# Editing an antibody against an archaeal DUF1922 protein

Our target was a DUF1922 domain-containing protein from a Candidatus Bathyarchaeota archaeon. The site combined a helical face, partly hydrophobic and partly charged, with neighboring strands and loops.

Target sequence: MGSTLIIACTRCGGLFLAADGQKTRTCPYCSTRVDVRKAKQVASAKSAFEASEILRDIKSKKGFSRE

Starting antibody Fv: VH: QVQLPESGPRLVKPSETLSLTCSVSGESINNDKYDWTWIRQHPGKGLEWIGNIFQEGFSAYSPSLKTRLTISIDTSKNQFYLRLNSATAADTAVYYCARIDVLRSRRRRTGAFMDVWGQGTTVTVSS VL: DIVMTQSPLSLPVTPGEPASISCRSSQSLLSSNGNNYLDWYLQKPGQSPQLLIYLASNRFSGVPDRFSGSGSGTYFTLKISRVEAEDVGVYYCMQNKELPLTFGQGTKVEIK

Predicted complex (target, then binder):
């Protein structure tokens, strides 16, 4: 099953990937153990390849949005 | 020049955990241009993909190994790791780490290939 | 999973002669972007694999021009126009279109 989610950390709001059906994942930014089912799902894709590119695009747009 | 030496115990007892380190030198592993991968090769056999590690340490695994496998990254040490639980003799192989150069056009993945390989490390699982 | 099948599995050659290896995939490797997600690797005796060809037909940096790749969809060919002694080893095709990544069985090229 290849679905991959982009979720927001419940504590810091940072965006990262999780496998569909994964129960928890540690936020790579603040180290909070995030319940994947309860986290806001920002996007999803059929594969990790596609999800990784979507996340990269979202982060790239954030880099241009403030100052 | 980028190099990817693999390291770890050469002999692992059955039922124990096989643990390997890939040390990346010559560039930062925290680079969104590249993905990182583990490949293995059983004695006298061909190449078998084990898993990839993507942005922020997200990992995708070979279905045949998924239930026993963890791939992780430590950007502060510039290393990524393979952990395979409950080893059996069937896990005896040469293990390679490799860099995946991801090709992109207009912010889309248009290809990828393994352009830098480690030298390989032999792991034997035996009593 | 996409199954990759190479032929032949063993290829004895005489130096100076051409060699050809085929790779067939159980599903199309052609993407809507027009690229074929098929790579070729060479593993020389006692060495790690090294990249030869990516996206079916592009030679990687430093690869001699006697190596060429062609094909599309489900059938691909690697050709060596004039085999040299240093070309011995096992050649693998690999698909990088979808996970799990899969390799062909390998073709062992050796001098007669």
């Amino acid at each position: 099953m290849g679905s991959t989610l982009i979720i927001a950390c419940t504590r810091c709001g940072g965006l990262f990937l999780a496998a569909d059906g994964q129960k928890t994942r540690t936020c790579p930014y603040c180290s909070t153990r995030v319940d994947v089912r309860k986290a806001k799902q920002v996007a999803s894709a059929k594969s990790a390849f596609e999800a990784s590119e979507i996340l990269r695009d979202i982060k790239s747009k954030k880099g241009f949005s403030r100052e | 020049q980028v190099q990817l030496p693999e390291s770890g115990p050469r002999l692992v007892k059955p039922s124990e955990t096989l643990s390997l380190t890939c040390s990346v030198s010559g560039e930062s592993i925290n680079n969104d241009k590249y993905d990182w991968t583990w490949i293995r090769q059983h004695p006298g056999k061909g190449l078998e993909w084990i898993g990839n590690i993507f942005q922020e340490g997200f990992s995708a695994y070979s279905p045949s190994l998924k239930t026993r496998l963890t791939i992780s990254i430590d950007t502060s040490k510039n290393q990524f790791y393979l952990r395979l639980n409950s080893a059996t003799a069937a896990d005896t192989a040469v293990y390679y780490c490799a860099r995946i150069d991801v090709l992109r056009s207009r912010r889309r993945r248009t290809g990828a290939f393994m352009d830098v390989w480690g030298q390989g490390t032999t792991v034997t699982v035996s009593s | 999973d996409i199954v990759m099948t190479q032929s032949p599995l063993s290829l004895p050659v005489t130096p100076g002669e051409p060699a050809s290896i085929s790779c067939r995939s159980s599903q199309s490797l052609l993407s809507s972007n027009g690229n074929n997600y098929l790579d070729w690797y060479l593993q020389k005796p006692g060495q790690s694999p090294q990249l030869l060809i990516y996206l079916a037909s592009n030679r990687f940096s430093g690869v001699p021009d006697r190596f060429s790749g062609s094909g599309s969809g489900t059938y691909f060919t690697l050709k060596i126009s004039r085999v040299e002694a240093e070309d011995v080893g096992v050649y693998y095709c690999m698909q990088n279109k979808e996970l799990p990544l899969t390799f062909g069985q390998g073709t062992k090229v050796e001098i007669k």

Nothing here was measured in a lab: every structure and every effect was computed. I'll mark the binder's heavy and light chains H: and L:, leave target residues unprefixed, and number each chain sequentially. The parent is the best design so far.

## 1. H:Phe58 to Tyr, H:Arg104 to Tyr, L:Lys97 to Tyr

Let's begin in CDR-H2, where H:Phe58 lay against Thr4, Leu17, Ala18 and Ala19. H:Arg104 touched Arg56 and salt-bridged Glu53, while L:Lys97 grazed Phe49. The variant was predicted to be affinity-lowering. It had no reliable pose; losing the salt bridge may have hurt, but we can't separate the edits.

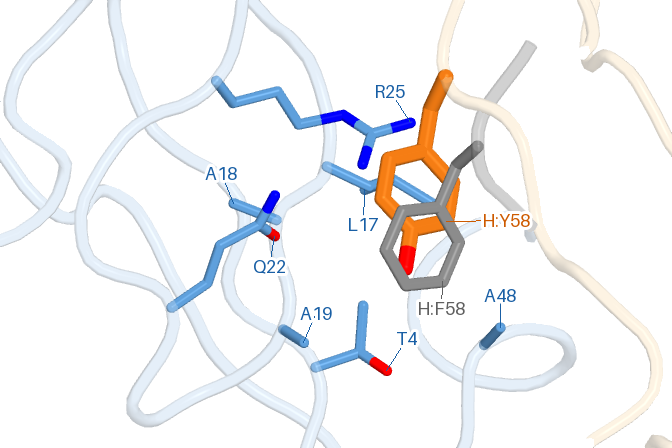
H:Phe58 to Tyr near Thr4 and Leu17, with the old side chain gray, the new one orange and target residues blue. In every panel, a dashed line is a polar contact in that particular model; some don't hold up in repeat predictions, and the text doesn't count them.

## 2. H:Asn52 to Arg, H:Ala60 to Glu, L:Leu99 to Thr

H:Asn52 brushed Phe49, H:Ala60 brushed Ala48, and L:Leu99, in CDR-L3, rested on Phe49. This variant was modelled to bind less strongly than the parent. Its placement was uncertain, though added polarity plausibly suited this hydrophobic patch poorly.

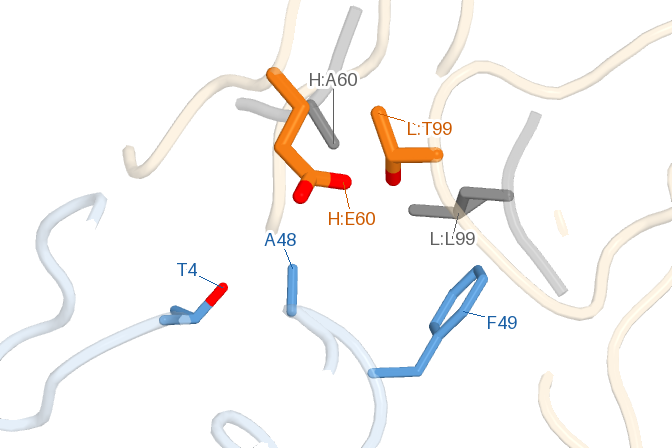
L:Leu99 to Thr and H:Ala60 to Glu, near Ala48 and Phe49.

## 3. H:Glu56 to Tyr, H:Arg104 to Lys, H:Arg109 to Phe

H:Glu56, in CDR-H2, salt-bridged Lys59, made a backbone hydrogen bond with Arg25, touched Pro28 and hydrogen-bonded to Tyr29. Both arginines met Glu53. With these edits in, predicted affinity fell. No dependable structure emerged to tell us which mattered.

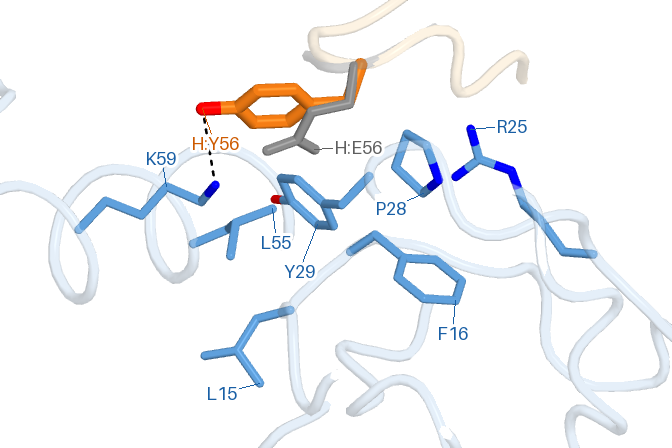
H:Glu56 to Tyr, with Arg25, Tyr29 and Lys59.

## 4. H:Asp32 to Ile

Now to CDR-H1, where H:Asp32 formed a salt bridge with Arg56. The isoleucine variant was expected to bind less avidly than the parent. Its contacts were unresolved, but a hydrocarbon cannot balance arginine's charge, which was probably the cost.

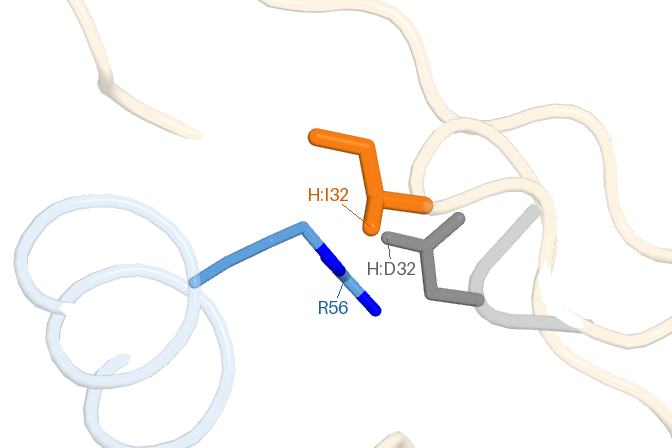
H:Asp32 to Ile, beside Arg56.

## 5. H:Asn52 to Gly

H:Asn52, in CDR-H2, only skimmed Phe49. The prediction classed this edit as affinity-lowering, and gave no trustworthy pose. So faint a contact hardly explains that; perhaps glycine loosened the loop.

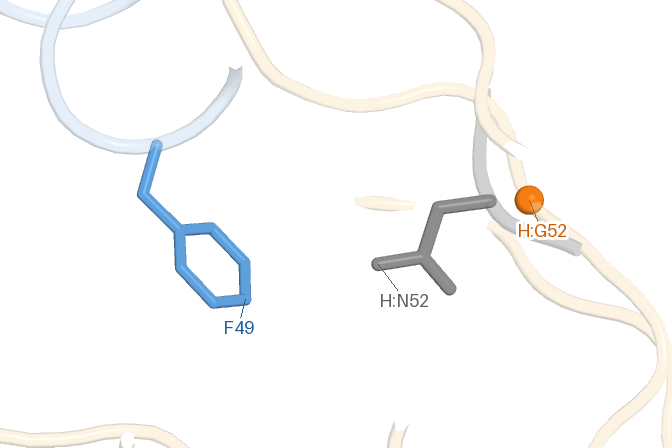
H:Asn52 to Gly near Phe49, overlaid on the parent's pose.

## 6. H:Phe58 to Leu, H:Arg109 to Trp, L:Asn96 to Trp

H:Phe58 covered the strands, H:Arg109 leaned on Phe49 and Glu53, and L:Asn96 just reached Phe49. Computed binding came out weaker than the parent's. The geometry stayed unclear: two tryptophans might have crowded Phe49, or leucine covered the strands less well.

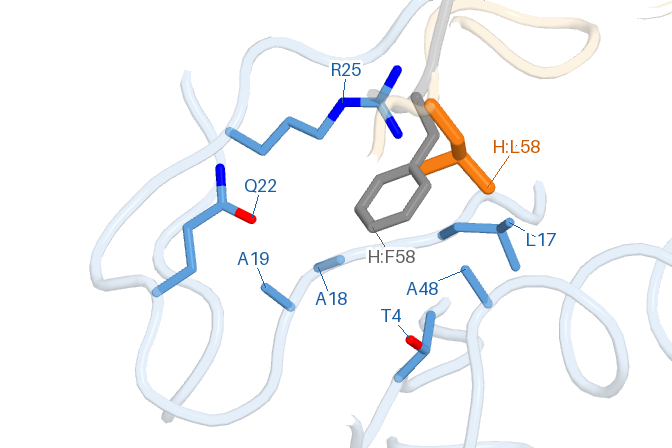
H:Phe58 to Leu near Leu17 and Ala19, overlaid on the parent's pose.

## 7. H:Arg109 to Tyr

Here H:Arg109, the CDR-H3 residue against Phe49 and Glu53, changed alone. With tyrosine in, predicted affinity roughly held, and the parent stayed. The ring kept both contacts and added Glu50. Elsewhere, gains such as an H:Asp35 salt bridge to Arg56 may have offset losses such as H:Glu56's hydrogen bond to Tyr29.

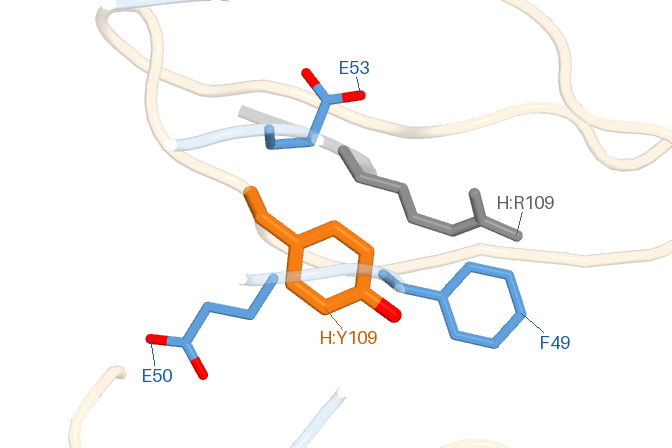
H:Arg109 to Tyr, with Phe49, Glu50 and Glu53.

## 8. H:Gln55 to Leu

Back in CDR-H2, H:Gln55 sat against Arg56. The leucine variant was expected to bind more avidly, and became the parent. It kept Arg56 and also reached the target's Leu55. That hydrophobic pairing likely outweighed the loss of H:Glu56's hydrogen bond to Tyr29.

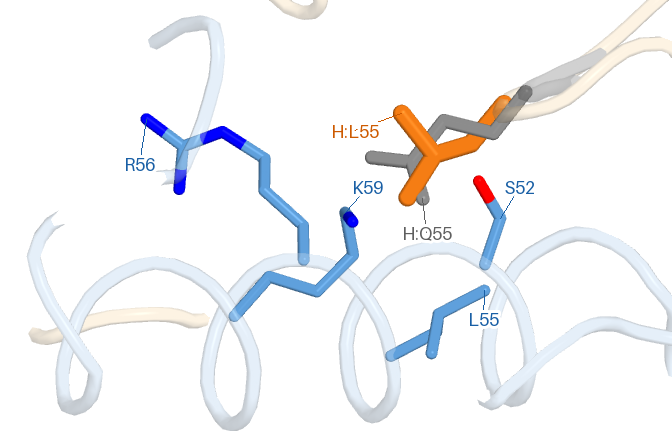
H:Gln55 to Leu, with the target's Leu55 and Arg56.

## 9. H:Phe58 to Ala

In this parent, H:Phe58 touched Arg25 as well as Thr4 and Leu17 through Ala19. The edit was predicted to be strongly affinity-lowering. No firm pose emerged; presumably a methyl group left bare the surface that the ring had covered.

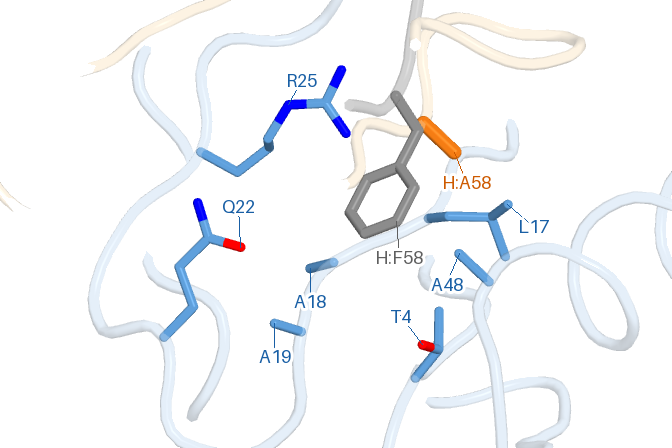
H:Phe58 to Ala, with Thr4, Leu17 and Arg25.

## 10. H:Glu56 to Ser

H:Glu56 still paired with Lys59, touched Tyr29 and had its backbone bond with Arg25. The variant was modelled to bind far less strongly than the parent. It couldn't be placed reliably, but serine, short and neutral, would have given up the salt bridge.

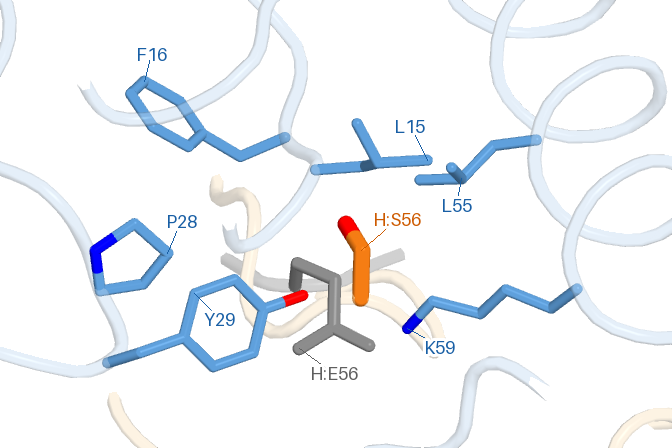
H:Glu56 to Ser, with Pro28, Tyr29 and Lys59.

## 11. L:Leu99 to Tyr

On the light chain, L:Leu99 nestled against Met1 and Phe49. When tyrosine went in, predicted affinity fell sharply. Without a credible pose, I can only suggest that the larger, rigid ring fitted this spot poorly.

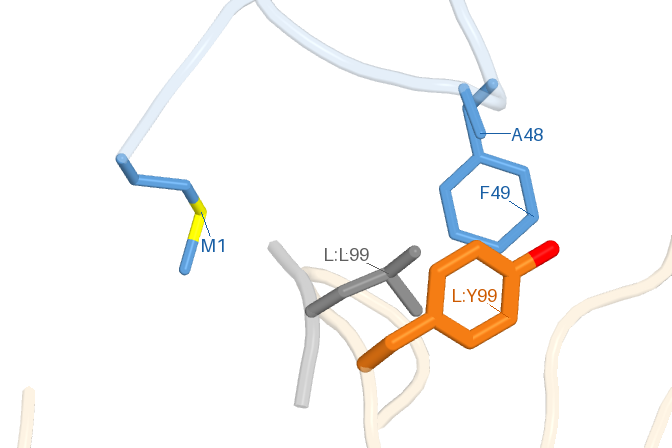
L:Leu99 to Tyr, with Met1, Ala48 and Phe49.

## 12. H:Glu56 to Tyr

You saw this edit to Lys59's partner in trial 3; here it came alone. The variant was expected to bind less avidly than the parent, though the drop was smaller than with serine. Its contacts were uncertain. Both replacements removed the charge, and tyrosine's bulk perhaps recovered some packing.

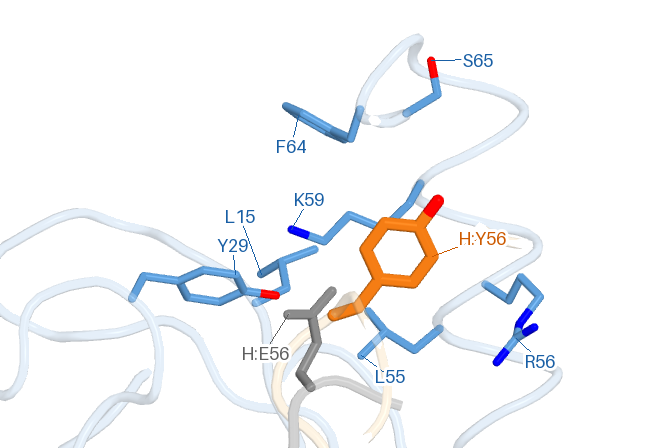
H:Glu56 to Tyr, with the target's Tyr29, Leu55 and Lys59.

## 13. H:Ala112 to Ser, L:Asn33 to Ser, L:Asn58 to Lys

These residues, in CDR-H3, CDR-L1 and CDR-L2 respectively, had no consistent contact with the target. The variant was predicted to be affinity-enhancing, and all three edits were carried forward. The new residues made no lasting contact either, while H:Pro63 and L:Leu99 let go of Met1. The contacts don't explain this gain, and no single edit can claim it.

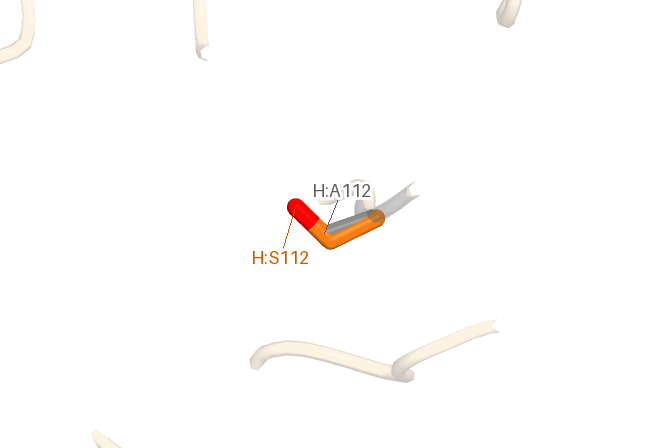
H:Ala112 to Ser, with no target residue close enough to draw.

## 14. H:Phe54 to Asn

H:Phe54, in CDR-H2, lay across Ala48, Phe49 and Ser52 on the helical face. Computed binding was far weaker than the parent's. The pose was unsettled, but a small polar amide probably couldn't replace the ring's broad hydrophobic surface.

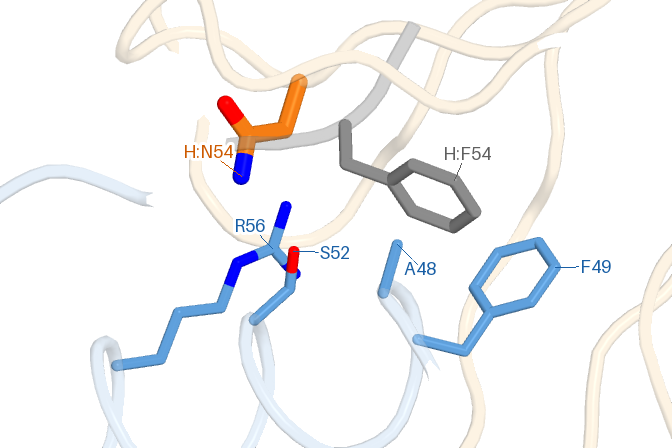
H:Phe54 to Asn, with Ala48, Phe49 and Ser52.

## 15. H:Ala60 to Val

By now H:Ala60, in CDR-H2, made no persistent target contact. With valine in, predicted affinity rose sharply, giving a new parent. Valine met Met1, and H:Pro63 and L:Leu99 regained their contacts with it. The extra methyl groups seem to have completed a small hydrophobic cluster around that methionine.

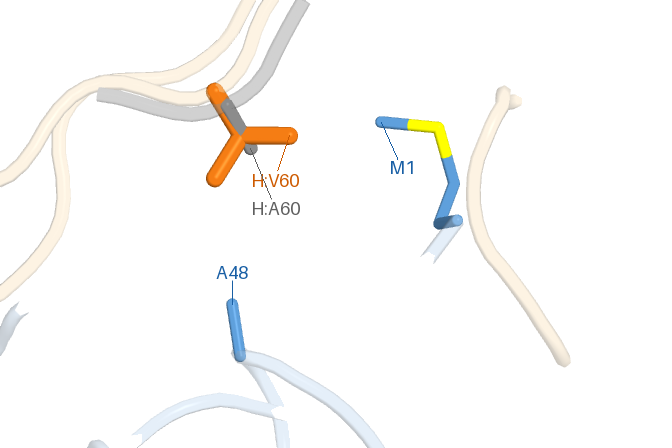
H:Ala60 to Val, with Met1 and Ala48.

## 16. H:Gly57 to Leu, H:Phe58 to Trp, H:Val60 to Pro

H:Gly57 lightly brushed Arg25, H:Phe58 spanned the strands, and H:Val60 held Met1. This binder was expected to bind far less avidly than the parent. No convincing pose was found. Added bulk or a constrained backbone could have distorted CDR-H2, but we can't assign blame to one edit.

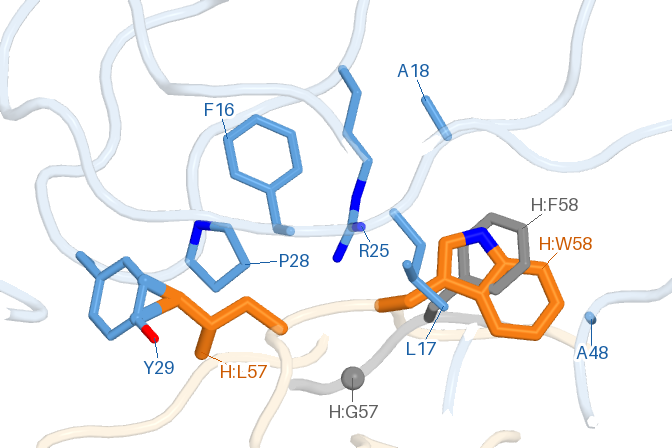
H:Phe58 to Trp and H:Gly57 to Leu, near Leu17, Arg25 and Tyr29.

## What this target wants from a binder

The best design came from trial 15, with predicted binding far better than the start's. It carried H:Gln55 to Leu, H:Ala60 to Val, H:Ala112 to Ser, L:Asn33 to Ser and L:Asn58 to Lys.

Final sequence: VH: QVQLPESGPRLVKPSETLSLTCSVSGESINNDKYDWTWIRQHPGKGLEWIGNIFLEGFSVYSPSLKTRLTISIDTSKNQFYLRLNSATAADTAVYYCARIDVLRSRRRRTGSFMDVWGQGTTVTVSS VL: DIVMTQSPLSLPVTPGEPASISCRSSQSLLSSSGNNYLDWYLQKPGQSPQLLIYLASKRFSGVPDRFSGSGSGTYFTLKISRVEAEDVGVYYCMQNKELPLTFGQGTKVEIK

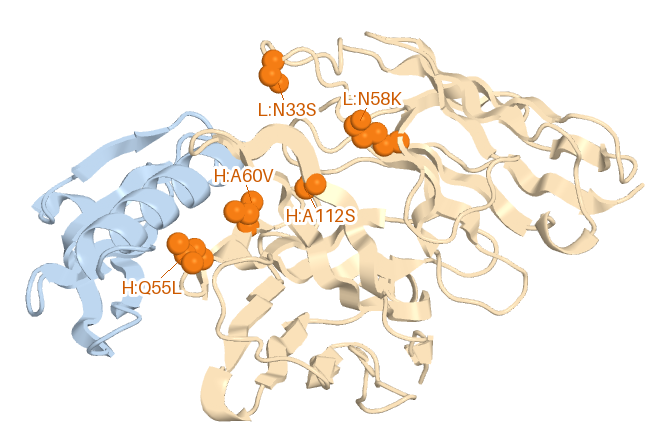
The whole final complex, with the target pale blue, the binder pale orange and side chains that differ from the start as orange spheres.

So what should you take home? The predictions favored an interface built around CDR-H2: phenylalanines at H:54 on the helical face and H:58 on the strands, leucine at H:55 against the target's Leu55, and valine at H:60 against Met1. They also favored leucine at L:99 beside Phe49, and acidic residues at H:56, paired with Lys59, and H:32, beside Arg56. In the final model, that last contact was packing and a backbone hydrogen bond rather than a salt bridge.

H:109 accepted arginine or tyrosine. H:Arg104 kept its bridge to Glu53 but was never edited alone, and the three edits away from the contacts were supported only as a set.

The predictions argued against trading either phenylalanine for something small, neutralizing either acid, or putting glycine at H:52 or tyrosine at L:99. They favored keeping the aromatic and charged anchors, and adding modest aliphatic side chains where hydrophobic target residues lay within reach.